Designing a minibinder against an Actinoplanes RusA-like resolvase

This site on a RusA-like resolvase from Actinoplanes poses a mixed chemical problem. A helix presents alanine and leucine beside glutamine, histidine, arginine and serine, with proline-containing loops nearby. A binder has to cover the nonpolar surface without leaving buried polar groups short of partners.

Target sequence: MTAATGTRTWVLRFPAPAEWLSANKRYKRRPDVAIRAWRQATALHARSAQLPRDLQQISVYATLHFTNDRRRDAHNYMAVVKCCVDGLVDYGLIPDDRREHLLWTAITEGDKVPAGPLKALGEIELRIVAEAS

Starting binder, 72 residues: DEKQRKYVFRKLKKAAKHLKKGNVKRFKKDVRRMIKRIGKADPPPPGLVTILVTALANPDIELVEEFLEILQ

Folding the sequences together gives this model.
Amino acid sequence: MTAATGTRTWVLRFPAPAEWLSANKRYKRRPDVAIRAWRQATALHARSAQLPRDLQQISVYATLHFTNDRRRDAHNYMAVVKCCVDGLVDYGLIPDDRREHLLWTAITEGDKVPAGPLKALGEIELRIVAEAS
Amino acid sequence: DEKQRKYVFRKLKKAAKHLKKGNVKRFKKDVRRMIKRIGKADPPPPGLVTILVTALANPDIELVEEFLEILQ
């Protein structure tokens, strides 16, 4: 029994480890800290979920779950998705994020989630789709 | 898994003492060591990953004490 040849999908969902990175915000002290936190969290959660390694082509669909109803343009948070993709590369899901391996990224806003110590800033959901080759 | 939770509780509690004294550098060093240790698990426990990565990025004593209550 070989692996399926069609589209395969995995989901990672985890609390925001740091502040959301937004194109509309200026970050004076901590953009590098937040960048590393998002990247590291994604890599470690990929390992916790036992995602495959060495896929050749994927698309990533990010859903952002904030803790409040403040109006937001989800596209302003693409830097977060970039950090998460870097984490998937660090994990070894794909060899790098070049166009031949990362076919598409998308971002949307999902339902709000309750605030709490683990969810103080919200959650991200990454739906990872492996393209049939 | 219960052993990993107890390990993180003990070590994070000790690390929090450095944070209370303003020694953020030592606190971060301790948290990185805990991340390395739990990262060797197969698989790493996702709840502990969340707590430790968040604590490393946000060295805030009030947040860390809330995490300690969760781990207790």

All structures and effects on binding described here come from computational prediction, not from laboratory measurement. Each variant makes one change to the working design, meaning the best design so far, and is compared with it.

1. V53R changes a valine in binder helix 3 that rests against target Ala37, Gln40 and Ala41. Predicted affinity is far lower, and the binder can no longer be placed reliably. A patch formed largely by alanines probably suits a compact hydrocarbon and offers little to a long, charged side chain.

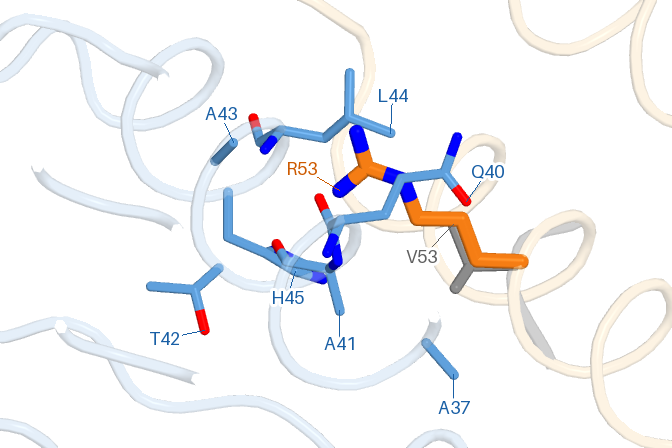
V53R overlaid on the earlier pose, with the old side chain gray, the new one orange, and target residues including Ala37, Gln40 and Ala41 blue. Throughout, dashed lines are the polar contacts of just the one model drawn; a bond that most other predictions lack is treated as absent in the text.

2. A57R replaces a helix 3 alanine that only grazes target Pro17, Ala18, Arg30, Val33 and Ala37. The variant underperforms badly in silico. Its position is too uncertain to assign contacts, but crowding is a plausible cause, since light contact with several neighbors can mean there is little spare room.

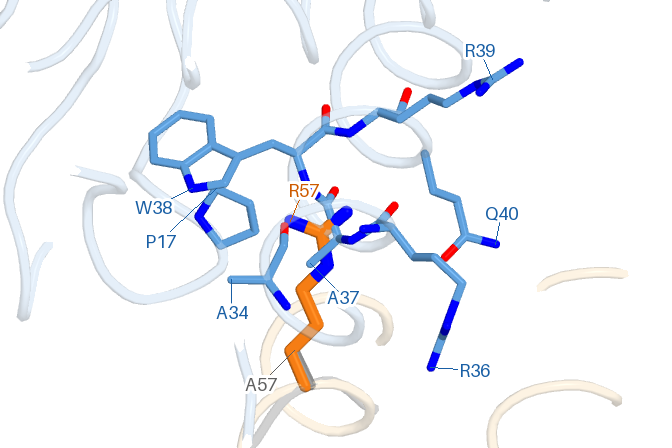
A57R overlaid on the earlier pose, near target Pro17, Ala37 and Gln40.

3. N58Y alters a binder loop asparagine that hydrogen bonds to the backbone of target Pro17. The modelled interaction gets much weaker, with no dependable binding geometry. Tyrosine can also form hydrogen bonds, but its hydroxyl probably lies too far out to replace the short amide.

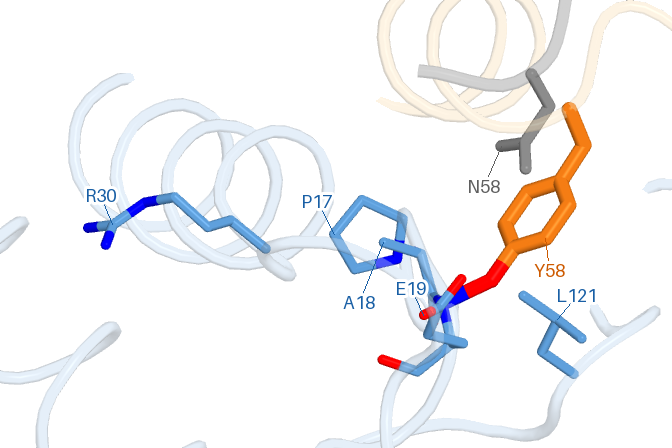
N58Y beside target Pro17, Ala18 and Glu19.

4. V49F enlarges a helix 3 valine lying against target Leu44 and His45. The change is computed to be strongly unfavorable, and the arrangement of the complex becomes uncertain. Both side chains are hydrophobic, so the likely problem is the size and shape of the ring.

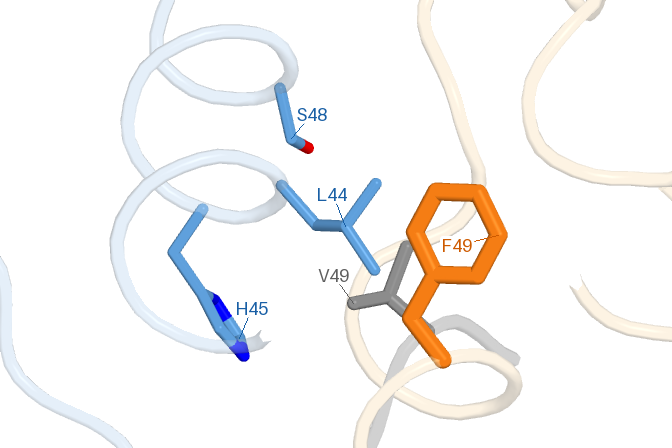
V49F with target Leu44, His45 and Ser48.

5. P44G removes a binder loop proline that contacts target Arg47 and makes a backbone hydrogen bond to target Ser48. Predicted affinity decreases sharply. No trustworthy placement emerges, perhaps because glycine gives up both the ring's contact surface and its restraint on the loop.

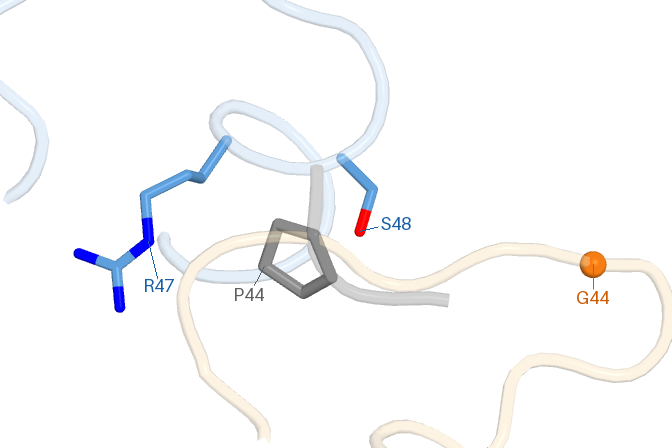
P44G overlaid on the earlier pose, beside target Arg47 and Ser48.

6. A57M puts methionine in place of the binder alanine that brushes the target around Pro17 and Val33. Predicted affinity is much lower, and the new contacts cannot be established. Methionine is uncharged, so charge alone is unlikely to explain why arginine fares poorly here.

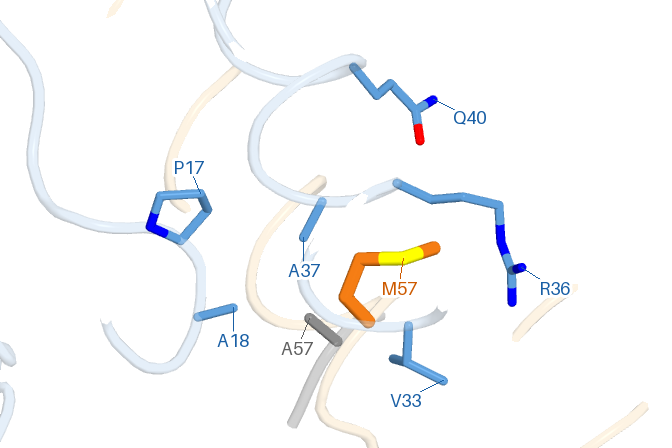
A57M among target Pro17, Ala18, Val33 and Ala37.

7. P46K replaces the proline near the start of binder helix 3, which touches target Ser48. This variant underperforms by a wide margin in silico and has no well-defined binding mode. Proline often suits the first turn of a helix, so lysine may disturb local geometry as well as the contact.

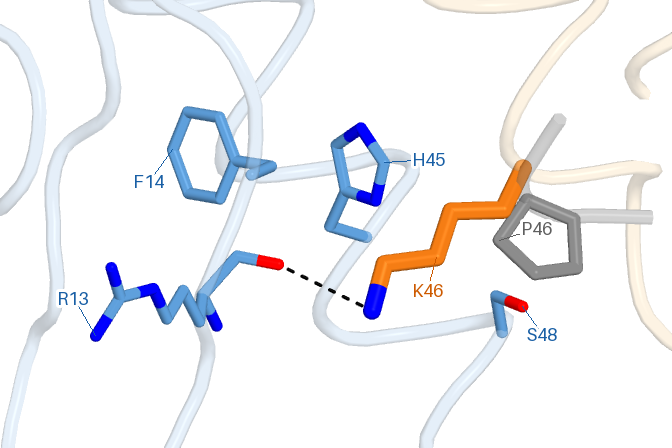
P46K with target Arg13, Phe14, His45 and Ser48.

8. I35E introduces an acid in binder helix 2, where isoleucine lightly contacts target Gln40 and Leu44. The modelled interaction becomes far weaker, leaving the docking unresolved. Such slight contacts do not explain the loss; the isoleucine may also support the binder's own fold.

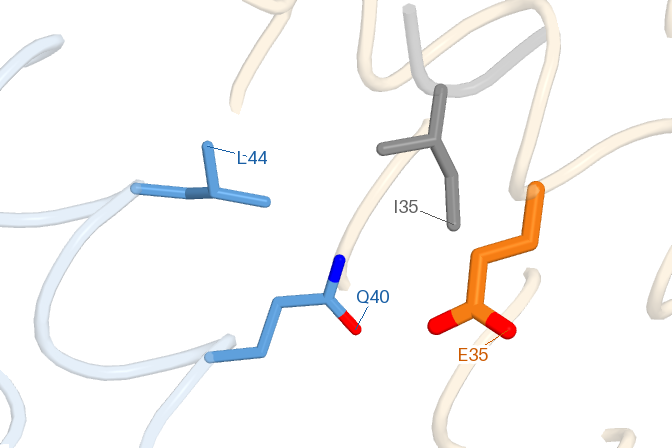
I35E near target Gln40 and Leu44.

9. F67H swaps the helix 4 phenylalanine that lies against target Pro117 and Leu118. Predicted affinity decreases greatly, and no reliable complex results. Histidine keeps a ring but is smaller and more polar, probably a poorer cover for this nonpolar loop.

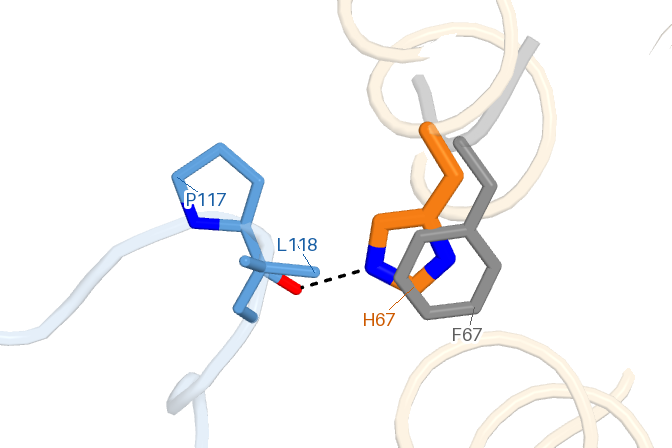
F67H beside target Pro117 and Leu118.

10. P44T substitutes threonine for the binder proline that meets target Arg47 and Ser48. It is computed to be highly unfavorable, with the binder's position again in doubt. Threonine supplies the bulk that glycine lacks, which suggests that proline's particular shape or rigidity matters.

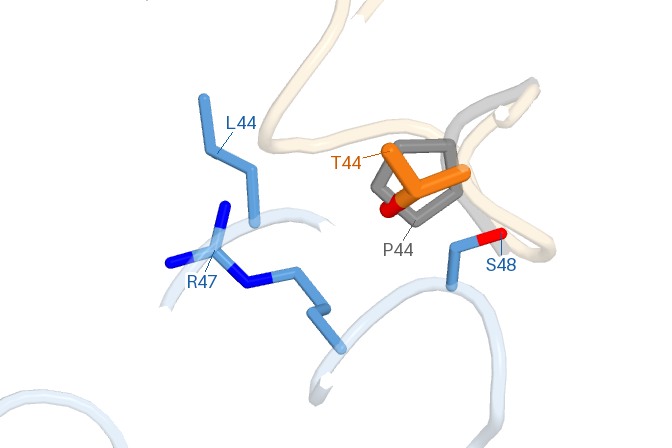
P44T with target Leu44, Arg47 and Ser48.

11. T50I changes a helix 3 threonine that contacts target Pro15 and hydrogen bonds to target His45. Predicted affinity is far lower. The new contacts are uncertain, but isoleucine has no hydroxyl and may leave the histidine covered without a partner.

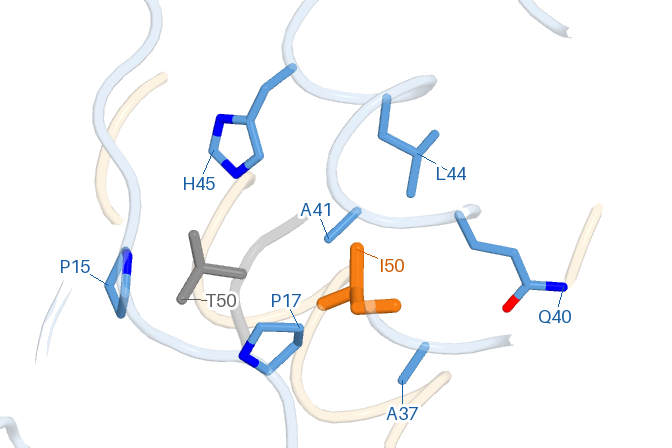
T50I with target residues including Pro15, Ala41 and His45.

12. A57S adds a hydroxyl to the binder alanine that skims target Pro17, Ala18 and nearby helix residues. The modelled interaction gets much weaker and lacks a credible geometry. Serine is small, so crowding cannot be the whole story. Taken with arginine and methionine, it suggests a need for a side chain both small and nonpolar, with alanine's preference for helices perhaps contributing.

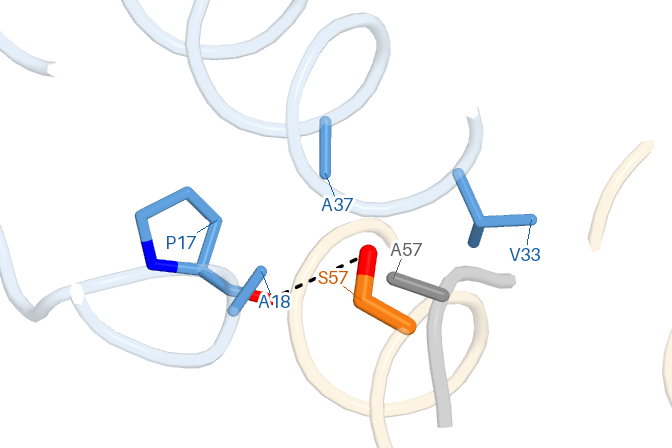
A57S among target Pro17, Ala18, Val33 and Ala37.

13. P44W places tryptophan at the binder proline next to target Arg47 and Ser48. The variant underperforms severely in silico and cannot be docked with confidence. Small, medium and large replacements now share this result, consistent with proline holding the loop in shape for its backbone hydrogen bond.

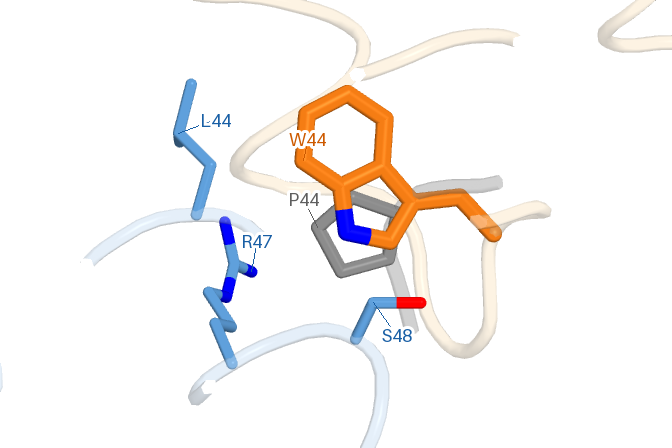
P44W near target Leu44, Arg47 and Ser48.

14. I51Q exchanges a helix 3 isoleucine in contact with target Leu118 for glutamine. Predicted affinity decreases steeply, and the interface is left undefined. As with F67H, a polar group is probably a poor partner for this leucine. The working design is still the starting sequence.

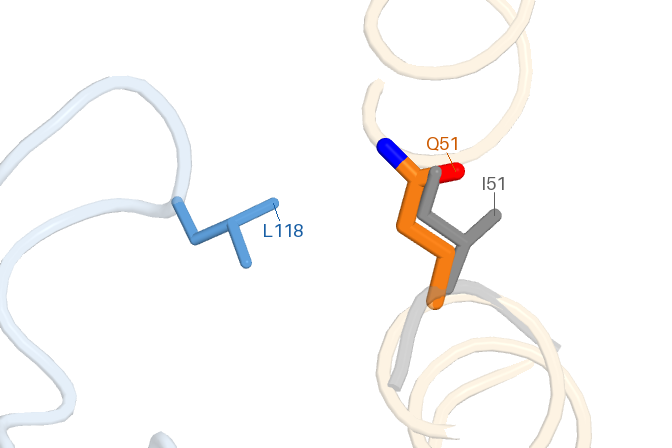
I51Q beside target Leu118.

15. G39S adds a side chain to a helix 2 glycine whose backbone hydrogen bonds to target Arg47. Predicted affinity is higher, and this becomes the working design. Ser39 only brushes target Leu44 and Arg47, and the hydrogen bond is not seen in this structure. Elsewhere, binder Pro44 gains packing against target Ser48, and binder Thr50 against target Leu118. Serine may steady the helix and subtly adjust how the binder sits.

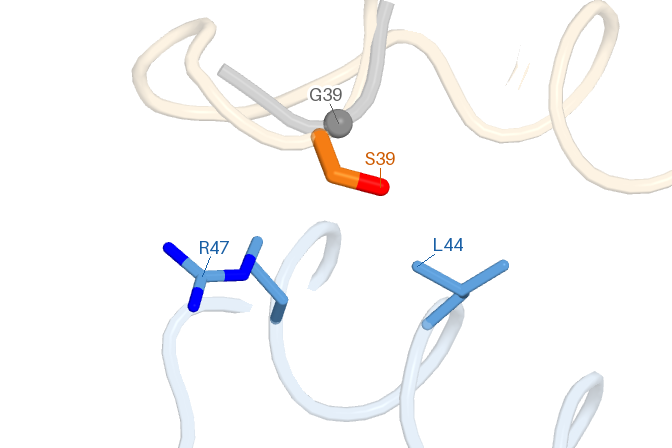
G39S with target Leu44 and Arg47.

16. A41L enlarges a binder loop alanine that makes glancing contact with target Arg47. The variant outperforms the working design in silico, so the change is kept alongside G39S. Leu41 has no consistent target contact, and binder Pro44 loses its added packing against target Ser48. The contacts do not explain the gain, though an effect on the loop's own structure is possible.

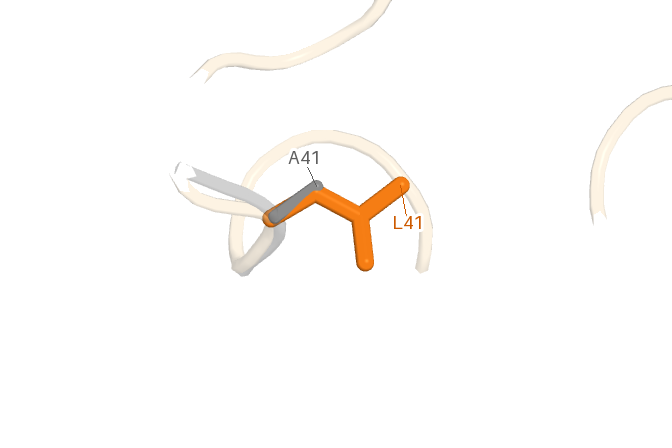
A41L in the binder, with no target residue close enough to be drawn.

17. G47L replaces a helix 3 glycine that has no persistent contact with the target. The modelled interaction gets stronger, and the change is carried forward. Binder Leu47 now reaches target Leu118. It likely buries more hydrophobic surface, and may also stabilize the helix better than glycine does.

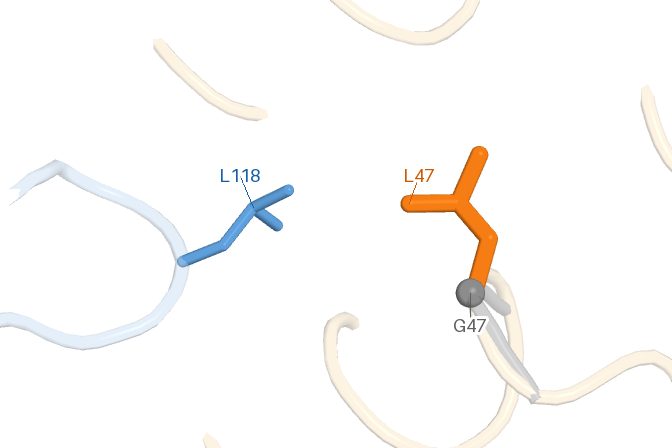
G47L beside target Leu118.

18. L41V shortens the recently introduced binder leucine, which at most grazes target Arg47. Predicted affinity is essentially unchanged, so the working design keeps leucine. Valine makes the same marginal contact, suggesting that this position does not distinguish much between the two aliphatic shapes.

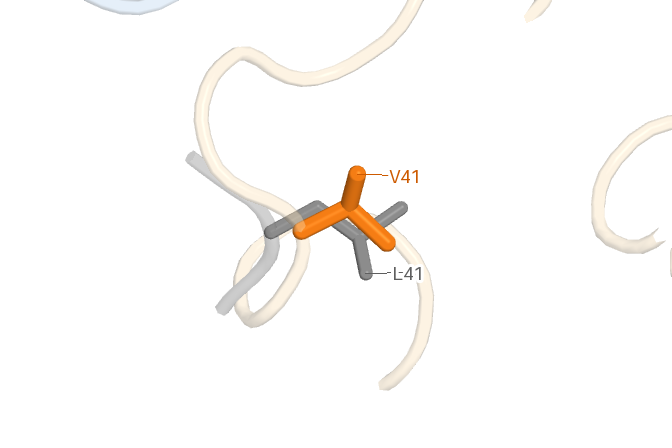
L41V in the binder, with no target residue near enough to be shown.

The best design combines G39S, A41L and G47L. Its predicted affinity is far higher than that of the start, and its interface is modelled with confidence. In this structure, the backbone hydrogen bond from binder position 39 to target Arg47 is present again, and binder Ile35 sits against target Gln40.

Final sequence: DEKQRKYVFRKLKKAAKHLKKGNVKRFKKDVRRMIKRISKLDPPPPLLVTILVTALANPDIELVEEFLEILQ

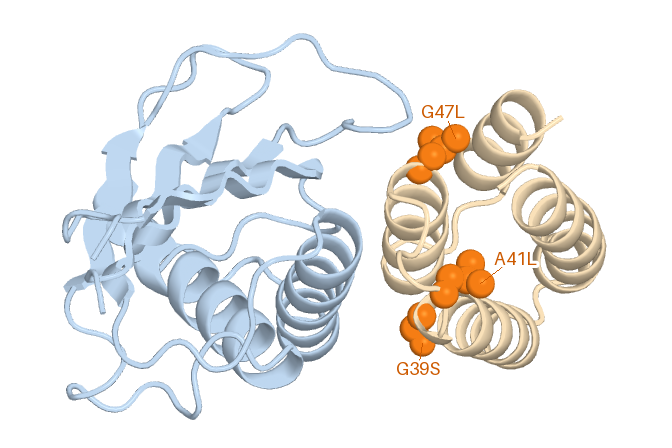
The final complex, with the target pale blue, the binder pale orange, and the side chains from G39S, A41L and G47L as orange spheres.

Against the target helix, the predictions favor compact hydrophobic side chains: binder Val49 at target Leu44 and His45, and binder Val53 at target Gln40 and Ala41. They also favor retaining binder Ile35 and Ala57, although their starting contacts look minor. The target's Pro117 and Leu118 loop suits larger nonpolar groups, supplied by binder Leu47, Ile51 and Phe67, along with the untested Ile70.

For polar contacts, the predictions favor short hydrogen-bonding side chains, with binder Thr50 at target His45 and binder Asn58 at the backbone of target Pro17. Near target Arg47 and Ser48, they prefer proline at binder positions 44 and 46, serine over glycine at 39, and leucine or valine at 41. The changes computed to be worth avoiding are added bulk at close-fitting positions, charged or polar groups in place of nonpolar contacts, and loss of those prolines or side-chain hydrogen bonds.